A phenylalanine on a helix of FliW, a flagellar assembly factor from Bacillaceae, lies where two helices of a 63-residue minibinder meet this target. Every structure and outcome here is a computed view of that interface, with no laboratory measurement behind it.

Target sequence: MQIETKLFGQVEINEDDVFHFSSGLPGFEQEQQFILLPIDEAGIYQSMQSVQNANVALIVTNPYVFFKDYEFTIDASTLNSLEIETKQQVTVFTVLTLQDPFASTTANLQAPIIVNHTNNKGKQMILTDTLYTTKHPIMPNGKDVHADAHSQS

Starting binder: MKYRELLKDLMPYILLYLFSKGRDKKIKNPDSKKSIKNVNEIFDELSEEEQIEIVKEILKEMQ

Backbone model:
Amino acid sequence: MQIETKLFGQVEINEDDVFHFSSGLPGFEQEQQFILLPIDEAGIYQSMQSVQNANVALIVTNPYVFFKDYEFTIDASTLNSLEIETKQQVTVFTVLTLQDPFASTTANLQAPIIVNHTNNKGKQMILTDTLYTTKHPIMPNGKDVHADAHSQS
Amino acid sequence: MKYRELLKDLMPYILLYLFSKGRDKKIKNPDSKKSIKNVNEIFDELSEEEQIEIVKEILKEMQ
Repeated sequence: MQIETKLFGQVEINEDDVFHFSSGLPGFEQEQQFILLPIDEAGIYQSMQSVQNANVALIVTNPYVFFKDYEFTIDASTLNSLEIETKQQVTVFTVLTLQDPFASTTANLQAPIIVNHTNNKGKQMILTDTLYTTKHPIMPNGKDVHADAHSQS
Repeated sequence: MKYRELLKDLMPYILLYLFSKGRDKKIKNPDSKKSIKNVNEIFDELSEEEQIEIVKEILKEMQ
């Protein structure tokens, strides 16, 4: 099928590759069908493009490329709604906010997008009781390793 | 050899930087019918001097 996108023009997609967000995404609750369009050859970055609205697209990434210790518990509501039975069904994305200057670019680690890749169901989950923020810088700053030593538990 | 290792470590940041520049051009000219090119193709089309300049810019922003 053909869809319109703002960044890539008209794109041919397979209906089997469409992701279903039954509750939409926060801020886009009416957008329930998305496709992932690669930005780079390895798929580190993707445009999560609404199938229904060409003007709705989020830039997402694999957070583990930048945040190797990123971890959280998927809540029972999300496990049930996405029909998740094993960890191997799960793919995690986070939304990037590109900034000027580029070094200020952030990832929303507080609201991961959880996808069951075996059935293409997805949900953006809001983490509670976490130190993760919605504006987590992705670039290593100029702080040396000794700045980490000043961190208190 | 060292350049290629550095490039591999920096490639995720370089690719996002290039995407950010391409998206900014698209937003500035929204009526353009040009789609954003694949960022790997954009990088590969740059001269070696241009690639080095981007690596220097990324390293400078990491300070």

That phenylalanine is the target's F102, touched by L16 and Y17 from the binder's first helix and by I58 and E61 from its third. The first helix also runs across target strand residues Y45, I59 and L96, while a binder loop and the second helix meet the target loops around L7 and I39. Each trial mutates the best binder so far, called the template, and is compared with it.

Trial 1 is L16F, in the first helix, where the leucine nestles among the target's Y45, L96, L98 and F102. The mutation is predicted to weaken binding severely. No reliable bound arrangement emerges, perhaps because a space fitted to leucine cannot take a rigid ring.

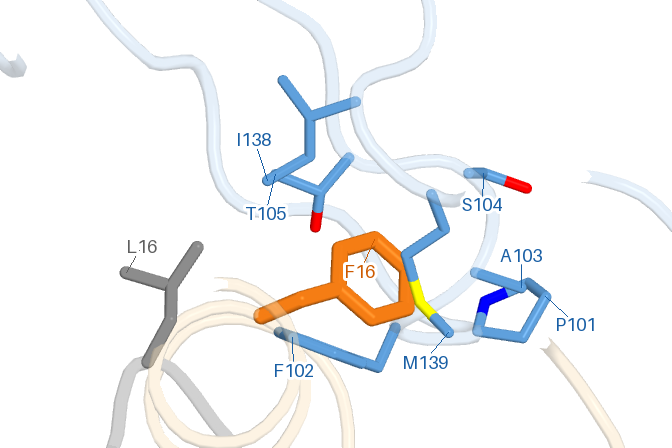
L16F laid onto the template's pose near target F102, T105 and M139, with the old side chain gray, the new one orange and target residues blue. Throughout, dashed lines are the polar contacts of just the one model drawn; the description keeps to bonds found in a majority of the models.

Next door, Y17 rests against the target's F102, and trial 2 removes its hydroxyl with Y17F. Affinity is expected to fall sharply, and the complex can no longer be modelled with confidence. The tyrosine shows no hydrogen bond to the target, so its contacts do not explain this sensitivity.

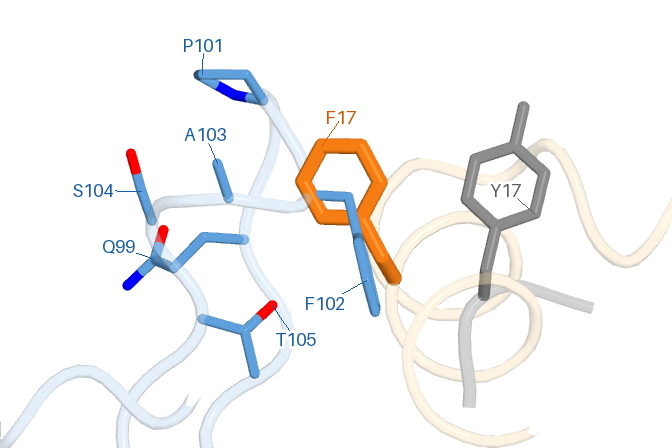
Y17F placed on the template's pose beside target P101, F102 and A103.

Trial 3, K26W, changes a first-helix lysine that only grazes the target's K6 and L7. Predicted binding is essentially unchanged. The tryptophan finds no lasting contact, so its large surface apparently goes unused, and the template keeps lysine.

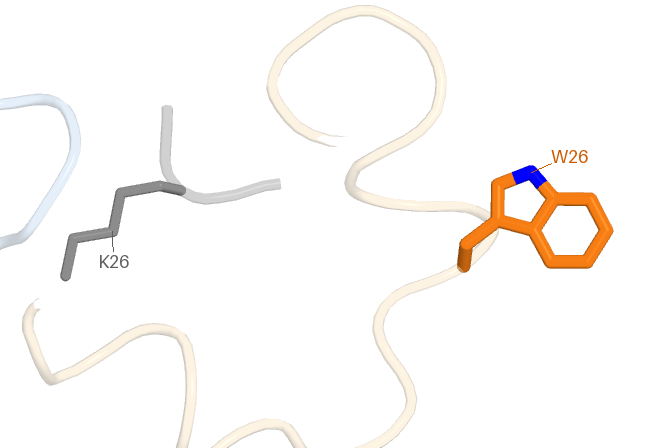
K26W with the old binder laid onto the new pose and no target residue near enough to draw.

In trial 4, Y17L replaces the ring lying against target F102 with a branched aliphatic group. This is computed to be highly unfavorable, and it leaves no dependable pose. Since phenylalanine also fails, neither hydrophobicity nor aromaticity alone seems sufficient here.

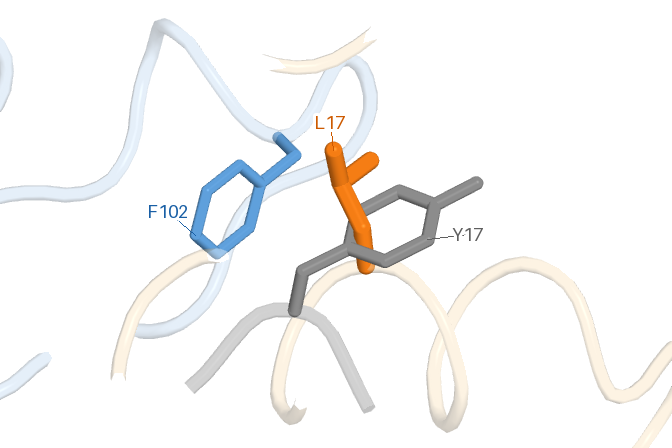
Y17L overlaid on the template's pose next to target F102.

Trial 5 makes E61Q in the third helix, where glutamate touches the target's F102 and hydrogen-bonds to the backbone of A103. The mutation is predicted to strengthen binding. Glutamine retains the bond and now lies against A103 instead of F102. A neutral amide of the same length probably costs less to strip of water beside these nonpolar residues. E61Q enters the template.

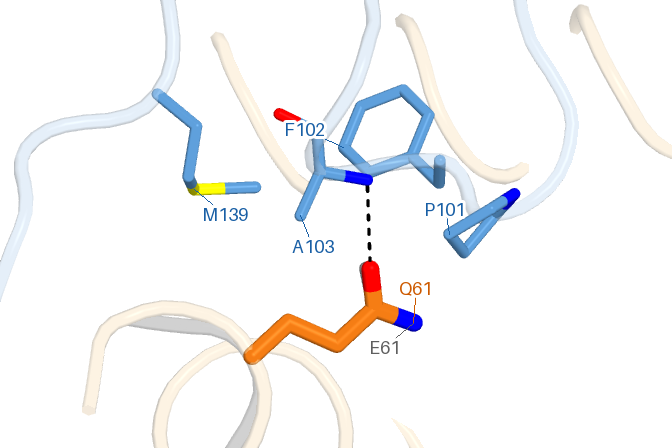
E61Q with target P101, F102, A103 and M139.

Back on the first helix, F19 spans the target's L7, I39, I59 and L98, and trial 6 shrinks it with F19L. A large loss of affinity is expected. Leucine keeps I39 and L98 and picks up Y45, but misses L7 and I59. Other contacts rearrange too, with the binder's L16 leaving target L96 and L98 for T105. The ring's breadth likely bridges this hydrophobic patch and helps seat the helix.

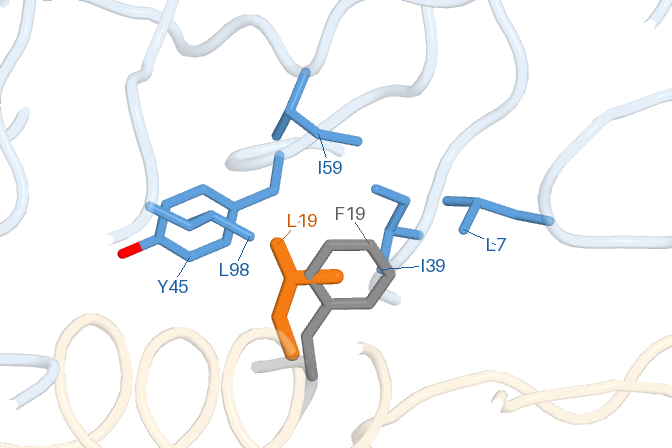
F19L among target L7, I39, Y45, I59 and L98.

Trial 7, Q61T, shortens the glutamine that touches target A103 and bonds to its backbone. The computed effect is unfavorable. Threonine still touches A103 but loses the hydrogen bond, presumably for lack of the reach that glutamate and glutamine share. Q61 stays.

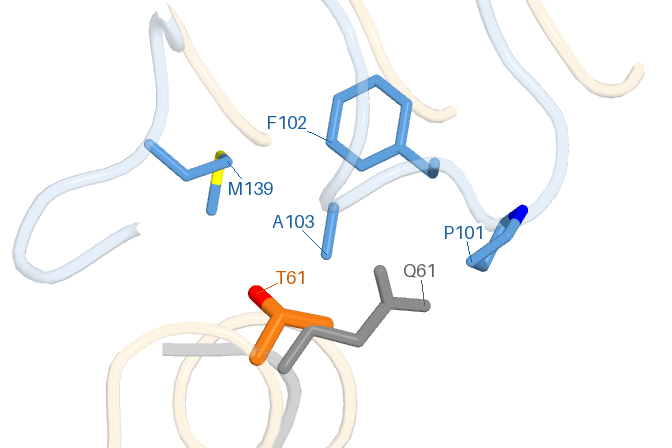
Q61T near target F102, A103 and M139.

With L16Q, trial 8 puts an amide where leucine meets the target's Y45, L96, L98 and F102. Binding is predicted to weaken drastically. The binder has no trustworthy placement, and a plausible cause is that glutamine brings both a different shape and polar atoms into a greasy pocket.

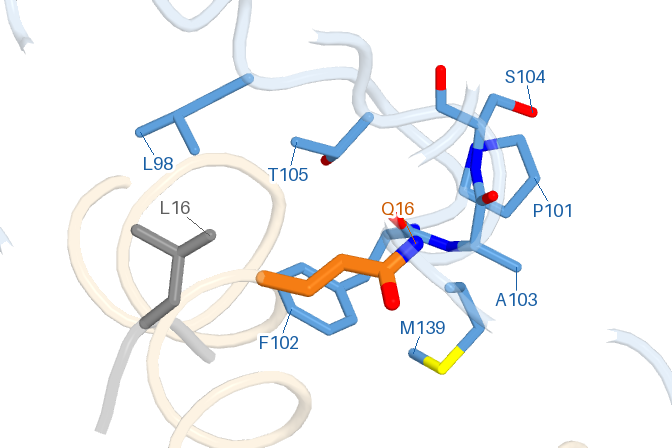
L16Q superimposed on the template's pose near target L98, F102 and T105.

The second helix carries N40, which touches the target's E41 and hydrogen-bonds to its backbone. Trial 9 tests N40H, which is expected to reduce affinity greatly. Histidine stays against E41 without making the bond, and a new bond from binder Y13 to the backbone of target I138 evidently fails to compensate. The ring probably cannot position a polar atom as asparagine does.

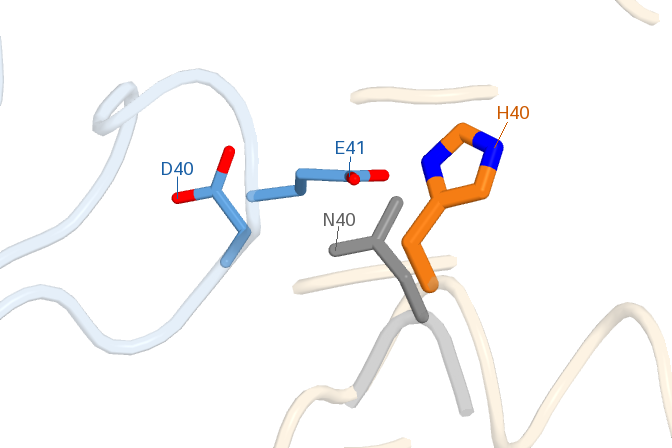
Binder mutation N40H beside target D40 and E41.

Trial 10 is V39P, at the start of the second helix. The binder's valine lies against target I39 and D40 and shares a backbone-to-backbone hydrogen bond with I39. Here affinity is expected to rise. Proline keeps the packing, although the bond disappears, as fits a residue with no backbone NH. The contacts do not account for the gain, but proline often suits a helix's first turn and may hold this segment in shape. The template takes V39P.

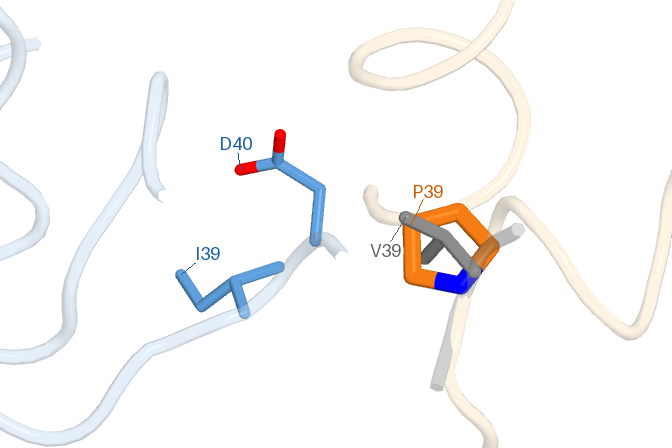
Binder mutation V39P against target I39 and D40.

In trial 11, L15I alters a first-helix leucine that leans on the target's D40. The prediction shows no real change in binding. Isoleucine keeps D40 and adds Y45, and binder Q61 gains a bond to the backbone of target F102, while binder P39 loses touch with D40. These shifts may roughly cancel, and L15 is retained.

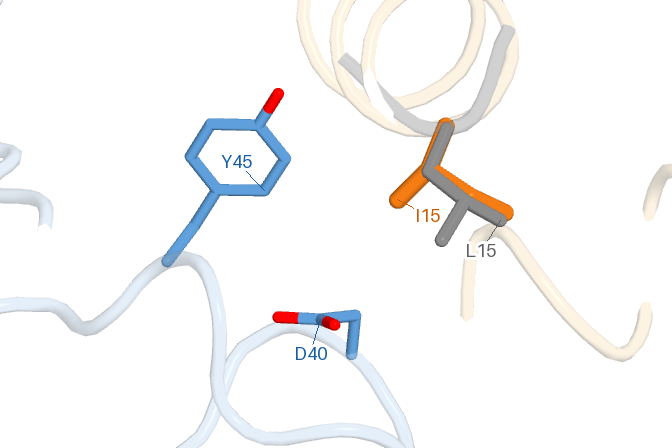
L15I with target D40 and Y45.

Trial 12 makes D24L at a first-helix position with no consistent target contact. The change is computed to be strongly unfavorable. Leucine reaches the target's I39 and D40, but the binder shifts. Despite some new contacts elsewhere, its P12, L15 and R23 part from target I44, D40 and L98, respectively. A new hydrophobic contact can apparently be a poor bargain when it comes with a displaced helix.

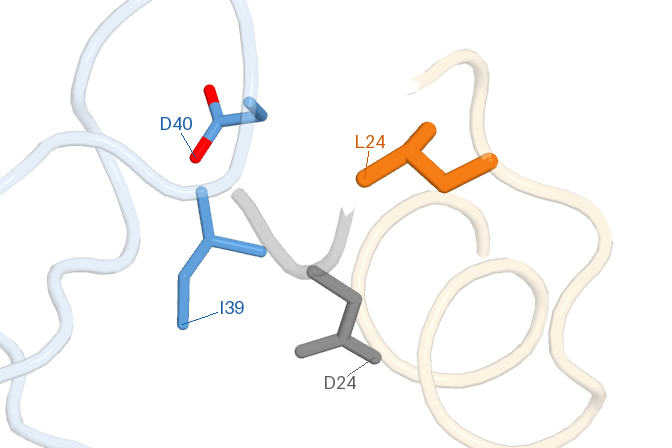
D24L near target I39 and D40, with the old binder laid onto the new pose.

Trial 13, L16R, introduces a charge at the leucine surrounded by target Y45, L96, L98 and F102. A steep drop in affinity is predicted, with no credible complex. Arginine is long and costly to bury, so it likely mismatches the pocket in both shape and chemistry.

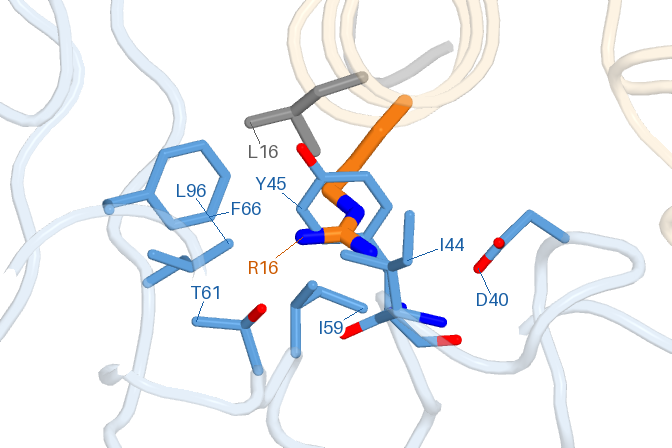
L16R set on the template's pose near target Y45, I59, F66 and L96.

P12, in the first helix, tucks against the target's V65 and F66, with I44 alongside, and its backbone hydrogen-bonds to Y45. Trial 14 enlarges it with P12Y. This is predicted to weaken binding greatly, and no convincing pose remains. Tyrosine may be too bulky for so close an approach, and it also removes proline's constraint on the backbone.

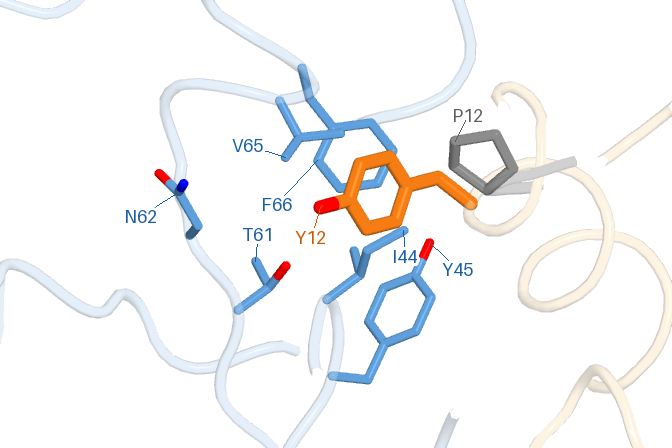
P12Y laid onto the template's pose among target I44, Y45, V65 and F66.

For trial 15, F19D swaps the ring covering target L7, I39, I59 and L98 for a short acid. Expected affinity falls a long way, and the binder finds no well-defined position. Aspartate presumably covers even less of the patch than leucine does, while placing a charge against nonpolar side chains.

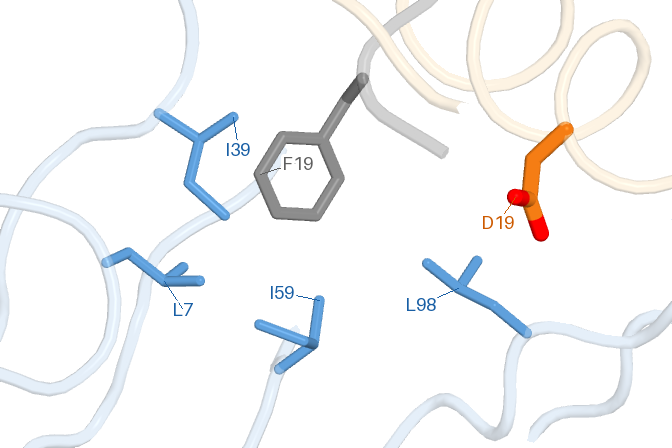
F19D overlaid on the template's pose with target L7, I39, I59 and L98.

Trial 16 tries L16M, exchanging the leucine against target Y45, L96, L98 and F102 for a flexible, unbranched hydrophobe. The mutation is computed to be very unfavorable, and the pose becomes uncertain. Taken with phenylalanine, glutamine and arginine, this suggests that the pocket selects leucine's branched shape as well as its nonpolar character.

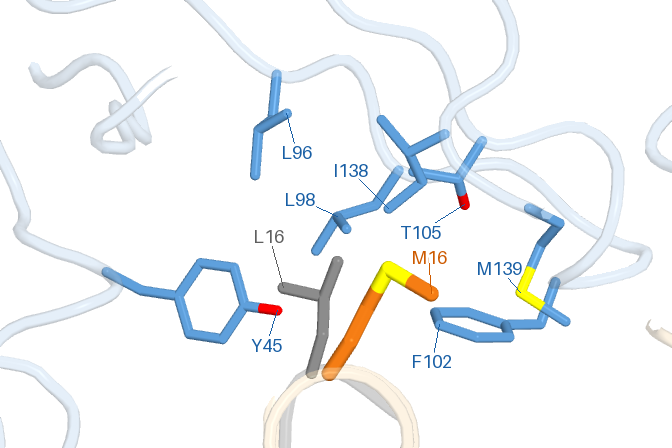
L16M placed on the template's pose near target Y45, L96, L98 and F102.

In the current template, K26 lies against the target's L7, and trial 17 makes K26L. The mutation is expected to enhance affinity. Leucine touches the same residue, so the contacts alone do not explain the difference. A compact, uncharged side chain may suit L7 better than lysine does, while fitting where tryptophan does not settle. K26L joins the template.

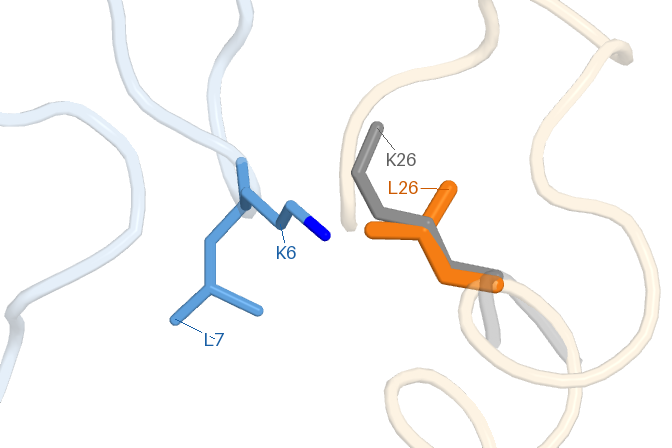
K26L beside target K6 and L7.

Trial 18, S20H, enlarges a first-helix serine that just brushes the target's L98. Binding is predicted to stay about level. Histidine lies against L98 and Q99 and hydrogen-bonds to D100 and the backbone of Q99. These bonds may merely replace ones the polar groups would make with water, and the template keeps S20.

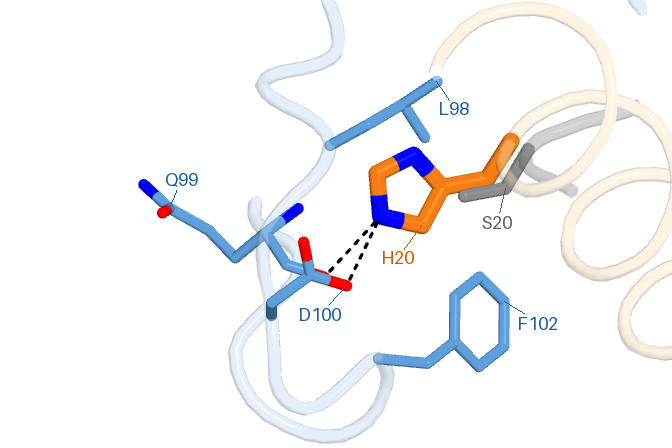
S20H with target L98, Q99, D100 and F102.

The best design overall is the starting binder with K26L+V39P+E61Q. It is predicted to bind far more strongly than the start, and its interface is modelled with confidence.

Final binder: MKYRELLKDLMPYILLYLFSKGRDKLIKNPDSKKSIKNPNEIFDELSEEEQIEIVKEILKQMQ

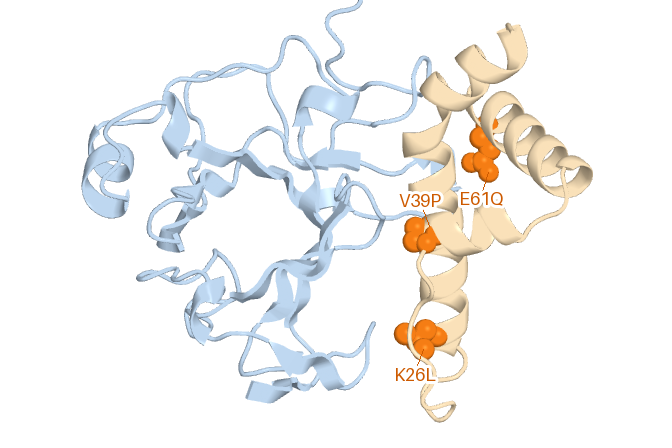
The final complex, with the target pale blue, the binder pale orange and the side chains that differ from the start as orange spheres.

For this target, the predictions favor a closely fitted, largely hydrophobic face on the binder's first helix. That means compact P12 against target V65 and F66, branched L16 among Y45, L96, L98 and F102, tyrosine at 17 against F102, and the broad ring of F19 across L7, I39, I59 and L98. The binder's Y13, R23, S35, I36, I58 and M62 also make contact, but their preferences are untested.

Around this core, the predictions favor amides that reach the target's backbone, N40 to E41 and Q61 to A103. They also favor proline at binder position 39 and leucine at 26, beside target L7. Isoleucine at 15 and histidine at 20 are tolerated without computed benefit. They argue against added bulk at 12, even conservative substitutions at 16 and 17, smaller or charged side chains at 19, leucine at 24, and replacements at 40 or 61 that give up the hydrogen bond to the target's backbone.